# Minibinder mutants against a hemerythrin HHE domain protein

The target was a hemerythrin HHE cation binding domain protein from Bacillales.

Target sequence: MVSNQKFKFDLPALRVLENEHRYLLYLMDGWHSIVLGFERDIYTEEEAREALGTLRKQIVEFIEPFKNHTDKEEEFLFPMLARYVGDEQGPVAATEEEHGEIDAYIGHFLHHTLGDLTQLSLAEMKEVVRDAGEAFEVITIHFIKEESILYPMVNRVLRKEEQEQLFKELYTPLV

Starting binder sequence: MVSKEDLSAFWKIYNKNPAKVKKIYRDYQDPKVNGSDLSDEELYIEYQKAVDAWKEEVKKENEPFFKRLEEVVAAE

Structure prediction before any mutation:
Amino acid sequence: MVSNQKFKFDLPALRVLENEHRYLLYLMDGWHSIVLGFERDIYTEEEAREALGTLRKQIVEFIEPFKNHTDKEEEFLFPMLARYVGDEQGPVAATEEEHGEIDAYIGHFLHHTLGDLTQLSLAEMKEVVRDAGEAFEVITIHFIKEESILYPMVNRVLRKEEQEQLFKELYTPLV
Amino acid sequence: MVSKEDLSAFWKIYNKNPAKVKKIYRDYQDPKVNGSDLSDEELYIEYQKAVDAWKEEVKKENEPFFKRLEEVVAAE
């Protein structure tokens, strides 16, 4: 009988990455509520400015752990997997491209919220928040694709020695 | 290393059904625009159900590709 628990990985290296996804999703939990508030027009201009400031702080808190997570994947996991599936097109290339897309949305949001928020109209704040909404969507789907497609490949192709080495490289804190 | 034919099959599976998950995520963001009568809690539950269903579909459809990967690695 095939278990519906195939996405639970017994490999220590993959469990590290899964746990990191759970932590990163926890950090993102407040993004969605604020994005919804803007999309639903529930804020006065003063409330919107306070919410935007809160969203910026949450995204700043997310940057370092996310970068540490994706750096470990790109530096250690992806090169090991690429030996079996290549890196010009296919799963490794697609996943790496998604890291770049996420960085672009976050970077654009941070750039447009760098200055004095009192200079932004409500319409301008709503426009900037859409970048955070796009980032939330892309990151959420990205983690699902990694856990459903990429990480199962790792579980099936890496040799025991590669798995042990990968765990040593990945077992470092995000913060 | 897997063949170009295997990678092509992977690409078809890799992109399958992300539109369903994206649609429910968009409904969760703005139910009034997307016509949903569901509460935020109900939309979150439906989102989680759609994600779980997509994960299961991906497992089933990728299993032949995963088995091919195992065969390629074992032959080395």
């Amino acid at each position: 009988m095939v278990s519906n628990q195939k996405f639970k990985f017994d490999l220590p290296a993959l469990r590290v990455l899964e746990n990191e996804h759970r932590y990163l999703l926890y950090l993102m939990d407040g993004w969605h509520s604020i994005v919804l508030g803007f999309e639903r027009d529930i804020y006065t201009e003063e409330e919107a400015r306070e919410a935007l400031g809160t969203l910026r702080k949450q995204i700043v808190e997310f940057i370092e752990p996310f970068k540490n997570h994706t750096d470990k994947e790109e530096e250690f996991l992806f090169p090991m997997l690429a030996r079996y599936v290549g890196d010009e097109q296919g799963p490794v290339a697609a996943t790496e491209e998604e890291h770049g897309e996420i960085d672009a949305y976050i970077g654009h949001f941070l750039h447009h919220t760098l200055g004095d928020l009192t200079q932004l109209s409500l319409a301008e704040m709503k426009e900037v928040v859409r970048d955070a909404g796009e980032a939330f969507e892309v990151i959420t789907i990205h983690f699902i694709k990694e856990e459903s497609i990429l990480y199962p490949m790792v579980n099936r192709v890496l040799r025991k020695e590669e798995q042990e080495q990968l765990f040593k490289e990945l077992y470092t804190p995000l913060v | 290393m897997v063949s170009k034919e295997d990678l092509s099959a992977f690409w078809k599976i890799y992109n399958k059904n992300p539109a369903k998950v994206k649609k429910i995520y968009r409904d969760y963001q703005d139910p009034k625009v997307n016509g949903s009568d569901l509460s935020d809690e109900e939309l979150y539950i439906e989102y989680q159900k759609a994600v779980d269903a997509w994960k299961e579909e991906v497992k089933k459809e990728n299993e032949p590709f995963f088995k091919r990967l195992e065969e390629v690695v074992a032959a080395e």

All structures and binding effects described here were predicted by computation, and none was measured.

## Contacts along both binder helices

The first mutant combined Y28L and E63D. In the starting design, the initial lead, Y28 on helix 1 rested against target H32, and E63 on helix 2 formed a salt bridge with target R156. According to the prediction, this mutant bound worse than the lead. It could not be placed reliably on the target, and neither mutation could be blamed alone.

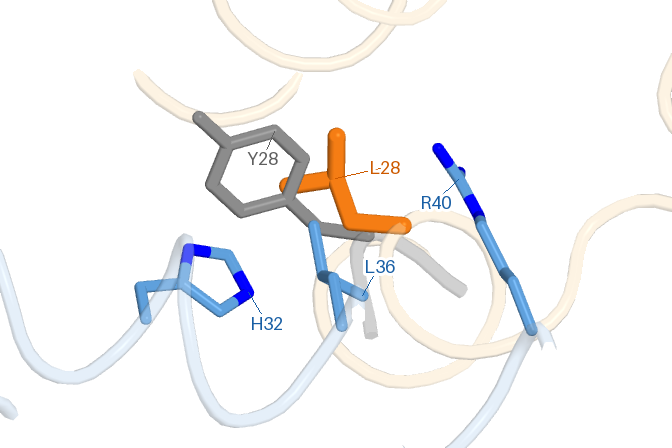
Y28L near target H32, L36 and R40, with the old side chain gray, the new one orange and target residues blue. Each close-up shows one of several predicted models, with close polar atoms joined by dashes; the text follows the consensus of the predictions, so the two can differ.

Y14R replaced a helix 1 tyrosine that lay against target A94, K145 and I149. With this mutation, the predicted association deteriorated. The binding geometry was uncertain, but a positive arginine may have been a poor match for a partly nonpolar patch that already held a lysine.

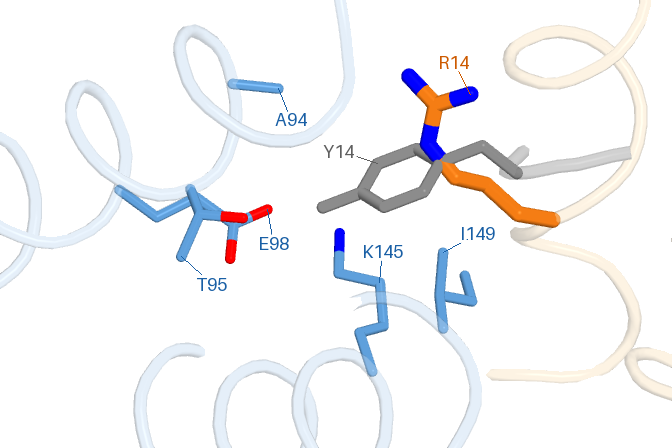
Y14R near target A94, T95, E98, K145 and I149.

Y47S and K55L changed helix 2, where Y47 grazed target T140 and I144, and K55 grazed target I144, E147 and S148. When both were present, the binder's modelled hold loosened. No dependable complex emerged, and such marginal contacts did not explain the loss.

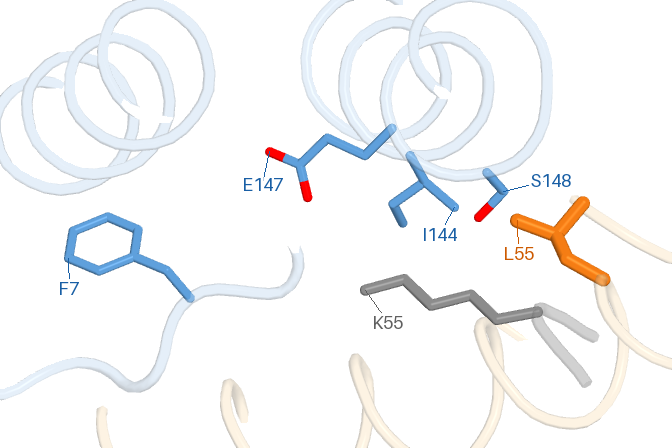
K55L near target F7, I144, E147 and S148.

Y28N removed the ring that leaned on target H32. Following this mutation, predicted binding was essentially unaltered, and the starting design remained the current lead. N28 made a backbone hydrogen bond to target R40, and the ring appeared dispensable.

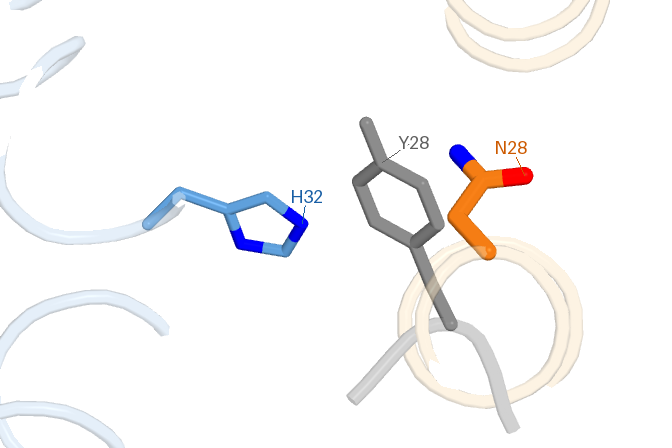
Y28N beside target H32.

M1E and W11E came together. M1 had only brushed target A82, R83, Y84 and G86, while W11 covered target G90 and A94. Once both were introduced, the computed verdict was no real change, and neither was kept. E1 found no lasting partner, but E11 lay against target Q89 and G90, hydrogen bonding to the former and to the backbone of the latter. These gains may have offset the loss of the tryptophan and of the backbone hydrogen bond between binder V2 and target Y84.

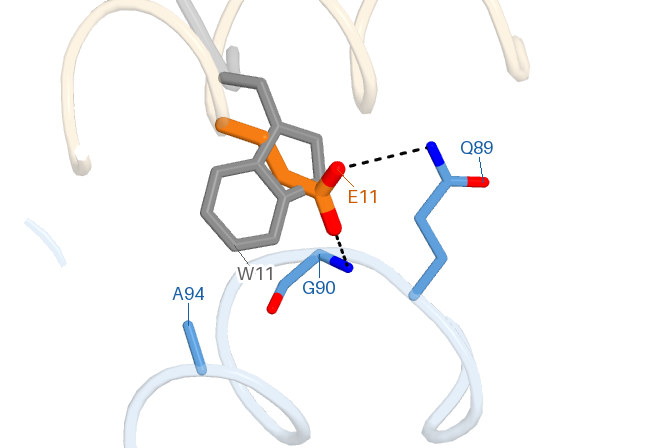
W11E near target Q89, G90 and A94.

Q29Y replaced a helix 1 glutamine that touched target L36. Modelled in complex, the mutant seemed no different as a binder and was set aside. Y29 settled against target H32 while binder Y28 lost that contact, suggesting that one ring had simply stood in for another.

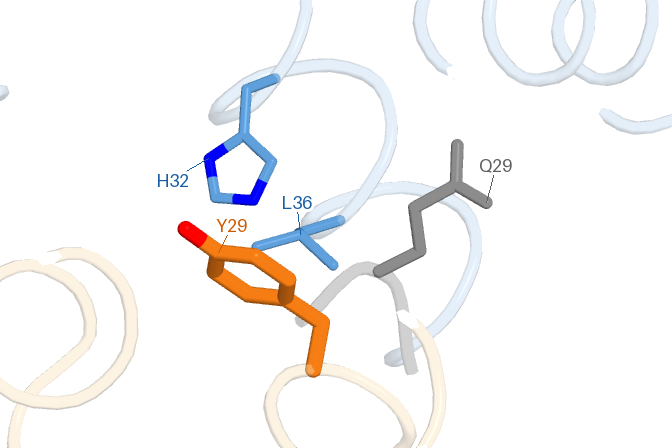
Q29Y near target H32 and L36, with the old binder superimposed on the new pose.

## Helix 1 against target I141 and the G90 loop

V21L lengthened a side chain that scarcely reached target I141. According to the prediction, this mutant bound far better than the current lead, and it took over that role. L21 packed against target I141 and I144, while binder Y25 gained target I141 and binder W54 gained target S148. Some contacts elsewhere lapsed, but leucine's extra reach probably filled a hydrophobic gap that valine had left open.

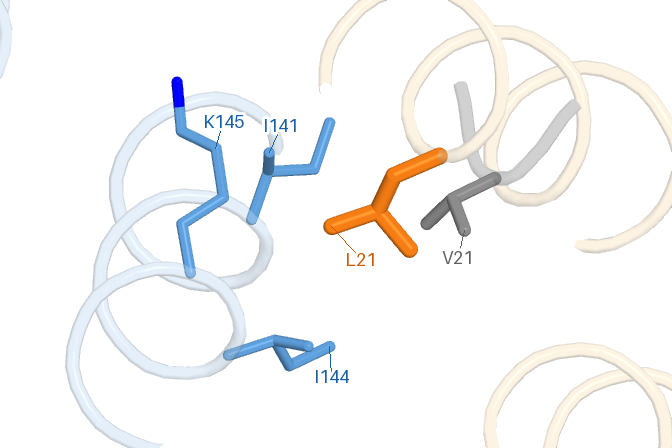
V21L near target I141, I144 and K145, with the old binder superimposed on the new pose.

W11M and K32L were made on the V21L background, where W11 lay over target G90 and P91, and K32 sat near the similarly positive target R130. With the pair, the predicted association improved greatly, and both were carried forward. M11 kept the tryptophan's partners, while L32 met target L36 and made a backbone hydrogen bond to target R40. Trading charge repulsion for nonpolar packing was a plausible reason, although neither mutation was tested alone.

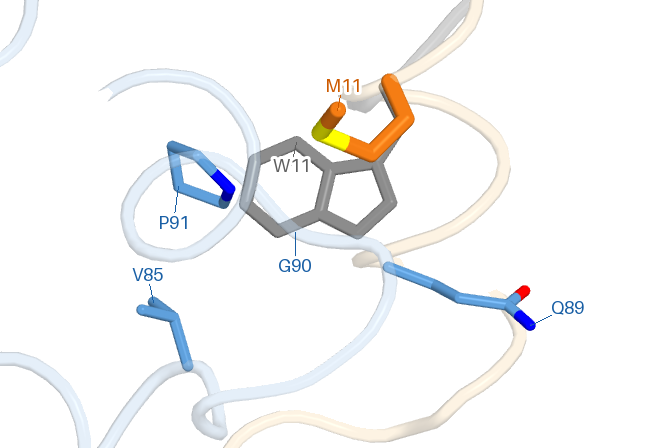
W11M near target V85, Q89, G90 and P91.

V2L and M11R followed. V2, in the binder's N-terminal loop, shared a backbone hydrogen bond with target Y84, and M11 rested on target G90 and P91. When both mutations were present, the modelled hold loosened sharply, and they were dropped. L2 touched target V85 but lacked the bond to target Y84. R11 shifted to target Q89 and G90 and hydrogen bonded to the backbone of target E88. The Y84 bond had also vanished in the M1E and W11E mutant without net cost, so its loss alone seemed an insufficient explanation.

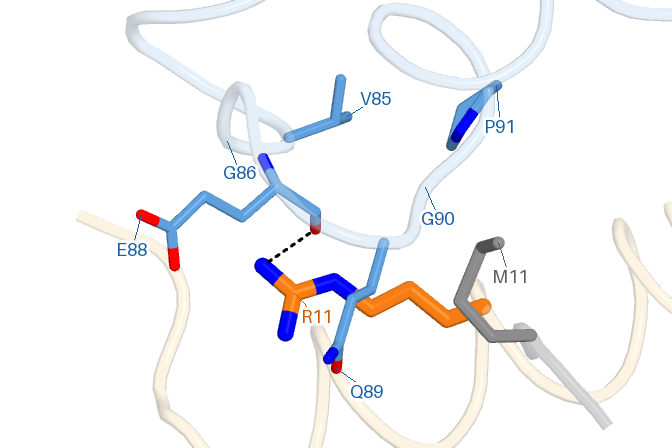
M11R near target V85, G86, E88, Q89, G90 and P91.

## The patches around target H32 and A94

Q29Y was tried on the current lead, in which Q29 hydrogen bonded to target H32 and E39. Following the mutation, computed binding was about the same, and glutamine stayed. Y29 packed against target H32 and L36 and again displaced binder Y28 from the histidine, apparently an even exchange.

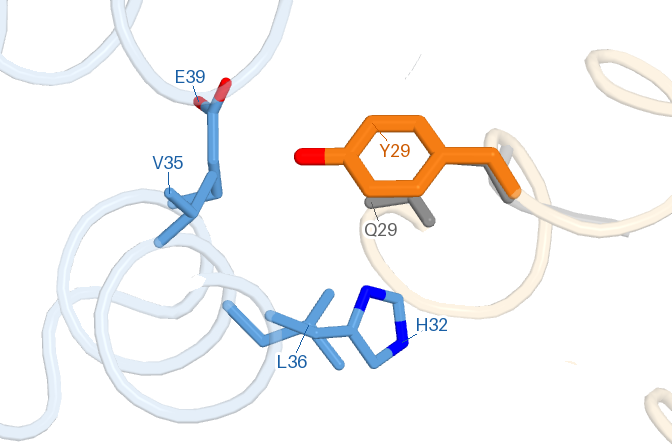
Q29Y near target H32, V35, L36 and E39.

Y14F was paired with Y47M. Y14 contacted target P91, A94 and I149, while Y47 skimmed target T140 and I144. Once these mutations were introduced, the predicted verdict was impaired binding. F14 kept the same partners, M47 had no stable ones, and binder L32 lost target L36. Either the missing hydroxyl at position 14 or an indirect supporting role for Y47 could have been responsible, and both tyrosines were retained.

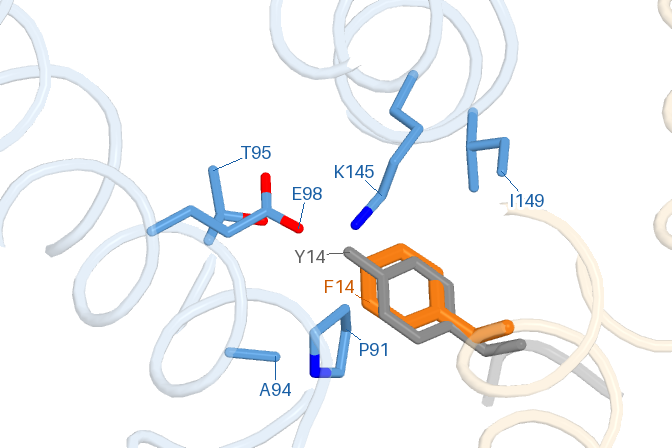
Y14F near target P91, A94, T95, E98, K145 and I149.

Q29W and L32E changed the end of helix 1. Q29 hydrogen bonded to target H32 and E39, and L32 engaged target L36 and R40. Modelled with the target, this mutant appeared a weaker binder than the current lead. W29 lay against target H32 and L36, but E32 made no persistent contact. Since tyrosine at position 29 had been tolerated with the same partners, the loss of leucine was the likelier cause, though tryptophan's bulk could not be excluded.

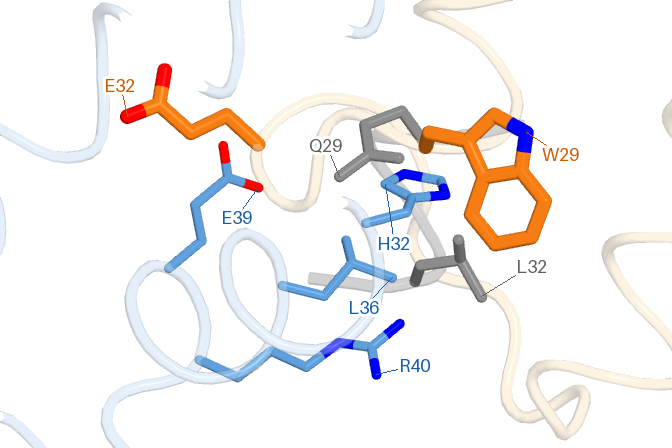
Q29W and L32E near target H32, L36, E39 and R40.

## Along the target from I141 to R159

V73A trimmed a helix 2 residue that touched target Y84 and V157 and made a backbone hydrogen bond to target R159. According to the prediction, the mutant bound much like the current lead, which kept its valine. A73 lost the hydrogen bond but still reached both packing partners, so a small side chain seemed sufficient.

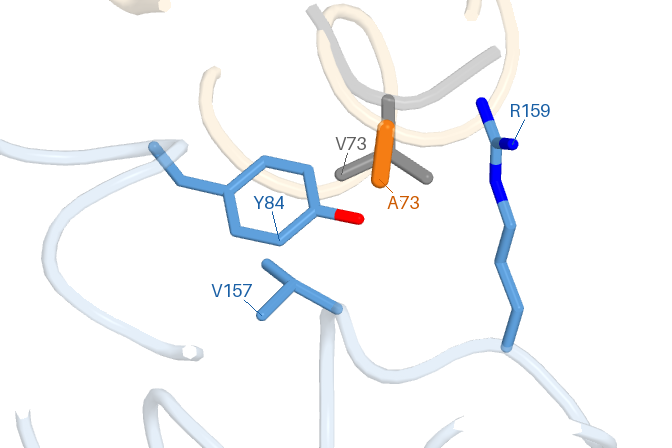
V73A near target Y84, V157 and R159.

L21D put a carboxylate where leucine had nestled against target I141 and I144. With this mutation, the modelled association weakened, and leucine stayed. D21 made only glancing contact with target I141 and K145. A short, charged side chain presumably could not cover the isoleucines, consistent with the gain from V21L.

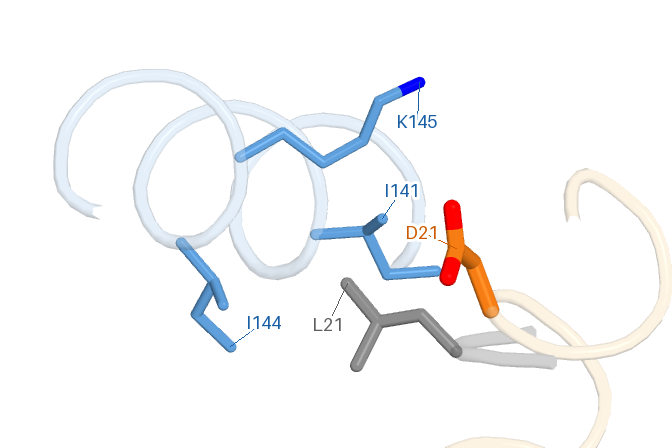
L21D near target I141, I144 and K145.

P18D replaced a helix 1 proline that sat against target K145. When aspartate was present, the binder's predicted hold tightened, and the mutant became the current lead. D18 kept that packing and added a salt bridge to the same lysine, which probably outweighed its closeness to the negative target E98. Removing proline may also have eased the helix geometry.

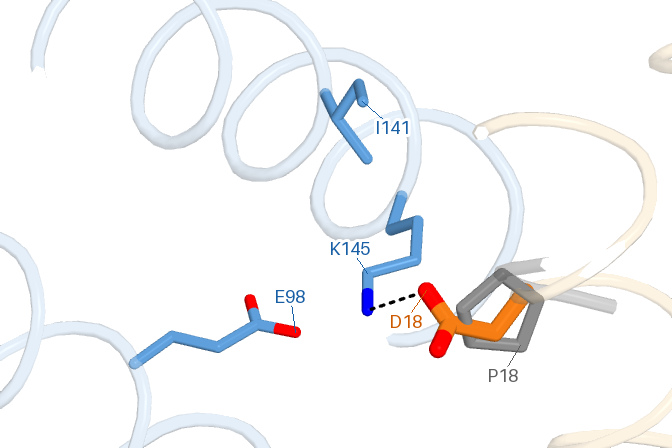
P18D near target E98, I141 and K145.

E70Q neutralized a helix 2 glutamate that lay along target R156 and formed a salt bridge with it. Following the mutation, predicted binding was practically unaltered, and glutamate was kept. Q70 still packed there and hydrogen bonded to the arginine's side chain and backbone, which may have compensated for the lost charge pair.

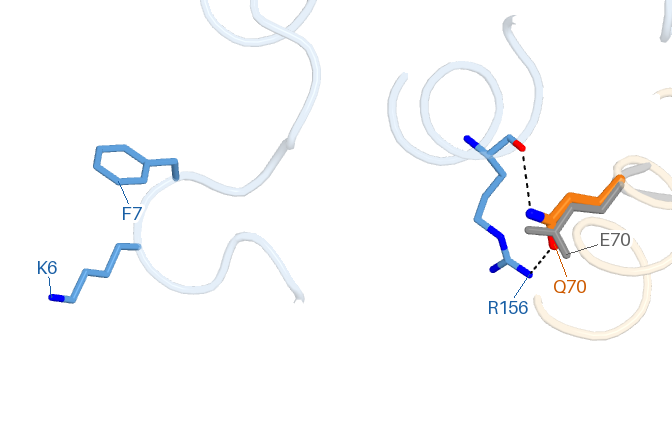
E70Q near target K6, F7 and R156.

## The whole interface

The best design carried W11M, P18D, V21L and K32L, and was predicted to bind far better than the start, with a confidently modelled interface.

Final binder sequence: MVSKEDLSAFMKIYNKNDAKLKKIYRDYQDPLVNGSDLSDEELYIEYQKAVDAWKEEVKKENEPFFKRLEEVVAAE

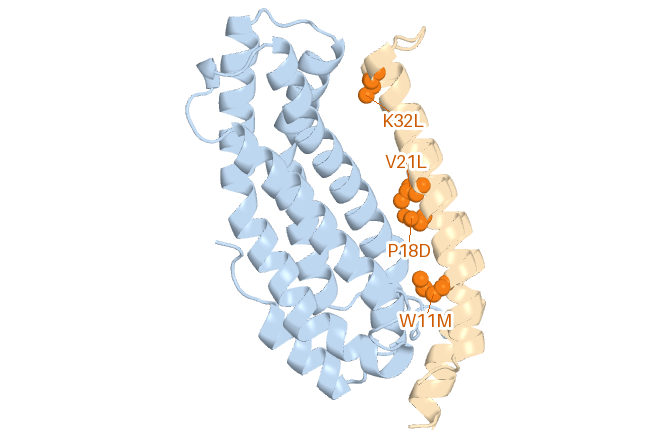
The final complex, with the target pale blue, the binder pale orange and the side chains changed from the start as orange spheres.

The predictions most clearly favored a hydrophobic side chain at binder position 21 long enough to reach target I141 and I144, and an aspartate at position 18 facing target K145. They also favored, as a pair, methionine at 11 over target G90 and P91 and leucine at 32 beside target L36. In the final model, binder V51, W54, V58, F65, F66 and L69 supplied nonpolar packing along the target from I144 to V157, and binder D40 and E63 paired with target R40 and R156, though none of these was varied alone.

Binder positions 28, 29, 70 and 73 were more forgiving, accepting asparagine, tyrosine, glutamine and alanine, respectively. The predictions disfavored aspartate at 21 and arginine at 14. On the weaker evidence of paired mutations, they also favored keeping V2, Y47, K55 and E63, and avoiding arginine at 11, phenylalanine at 14 and either charge at 32.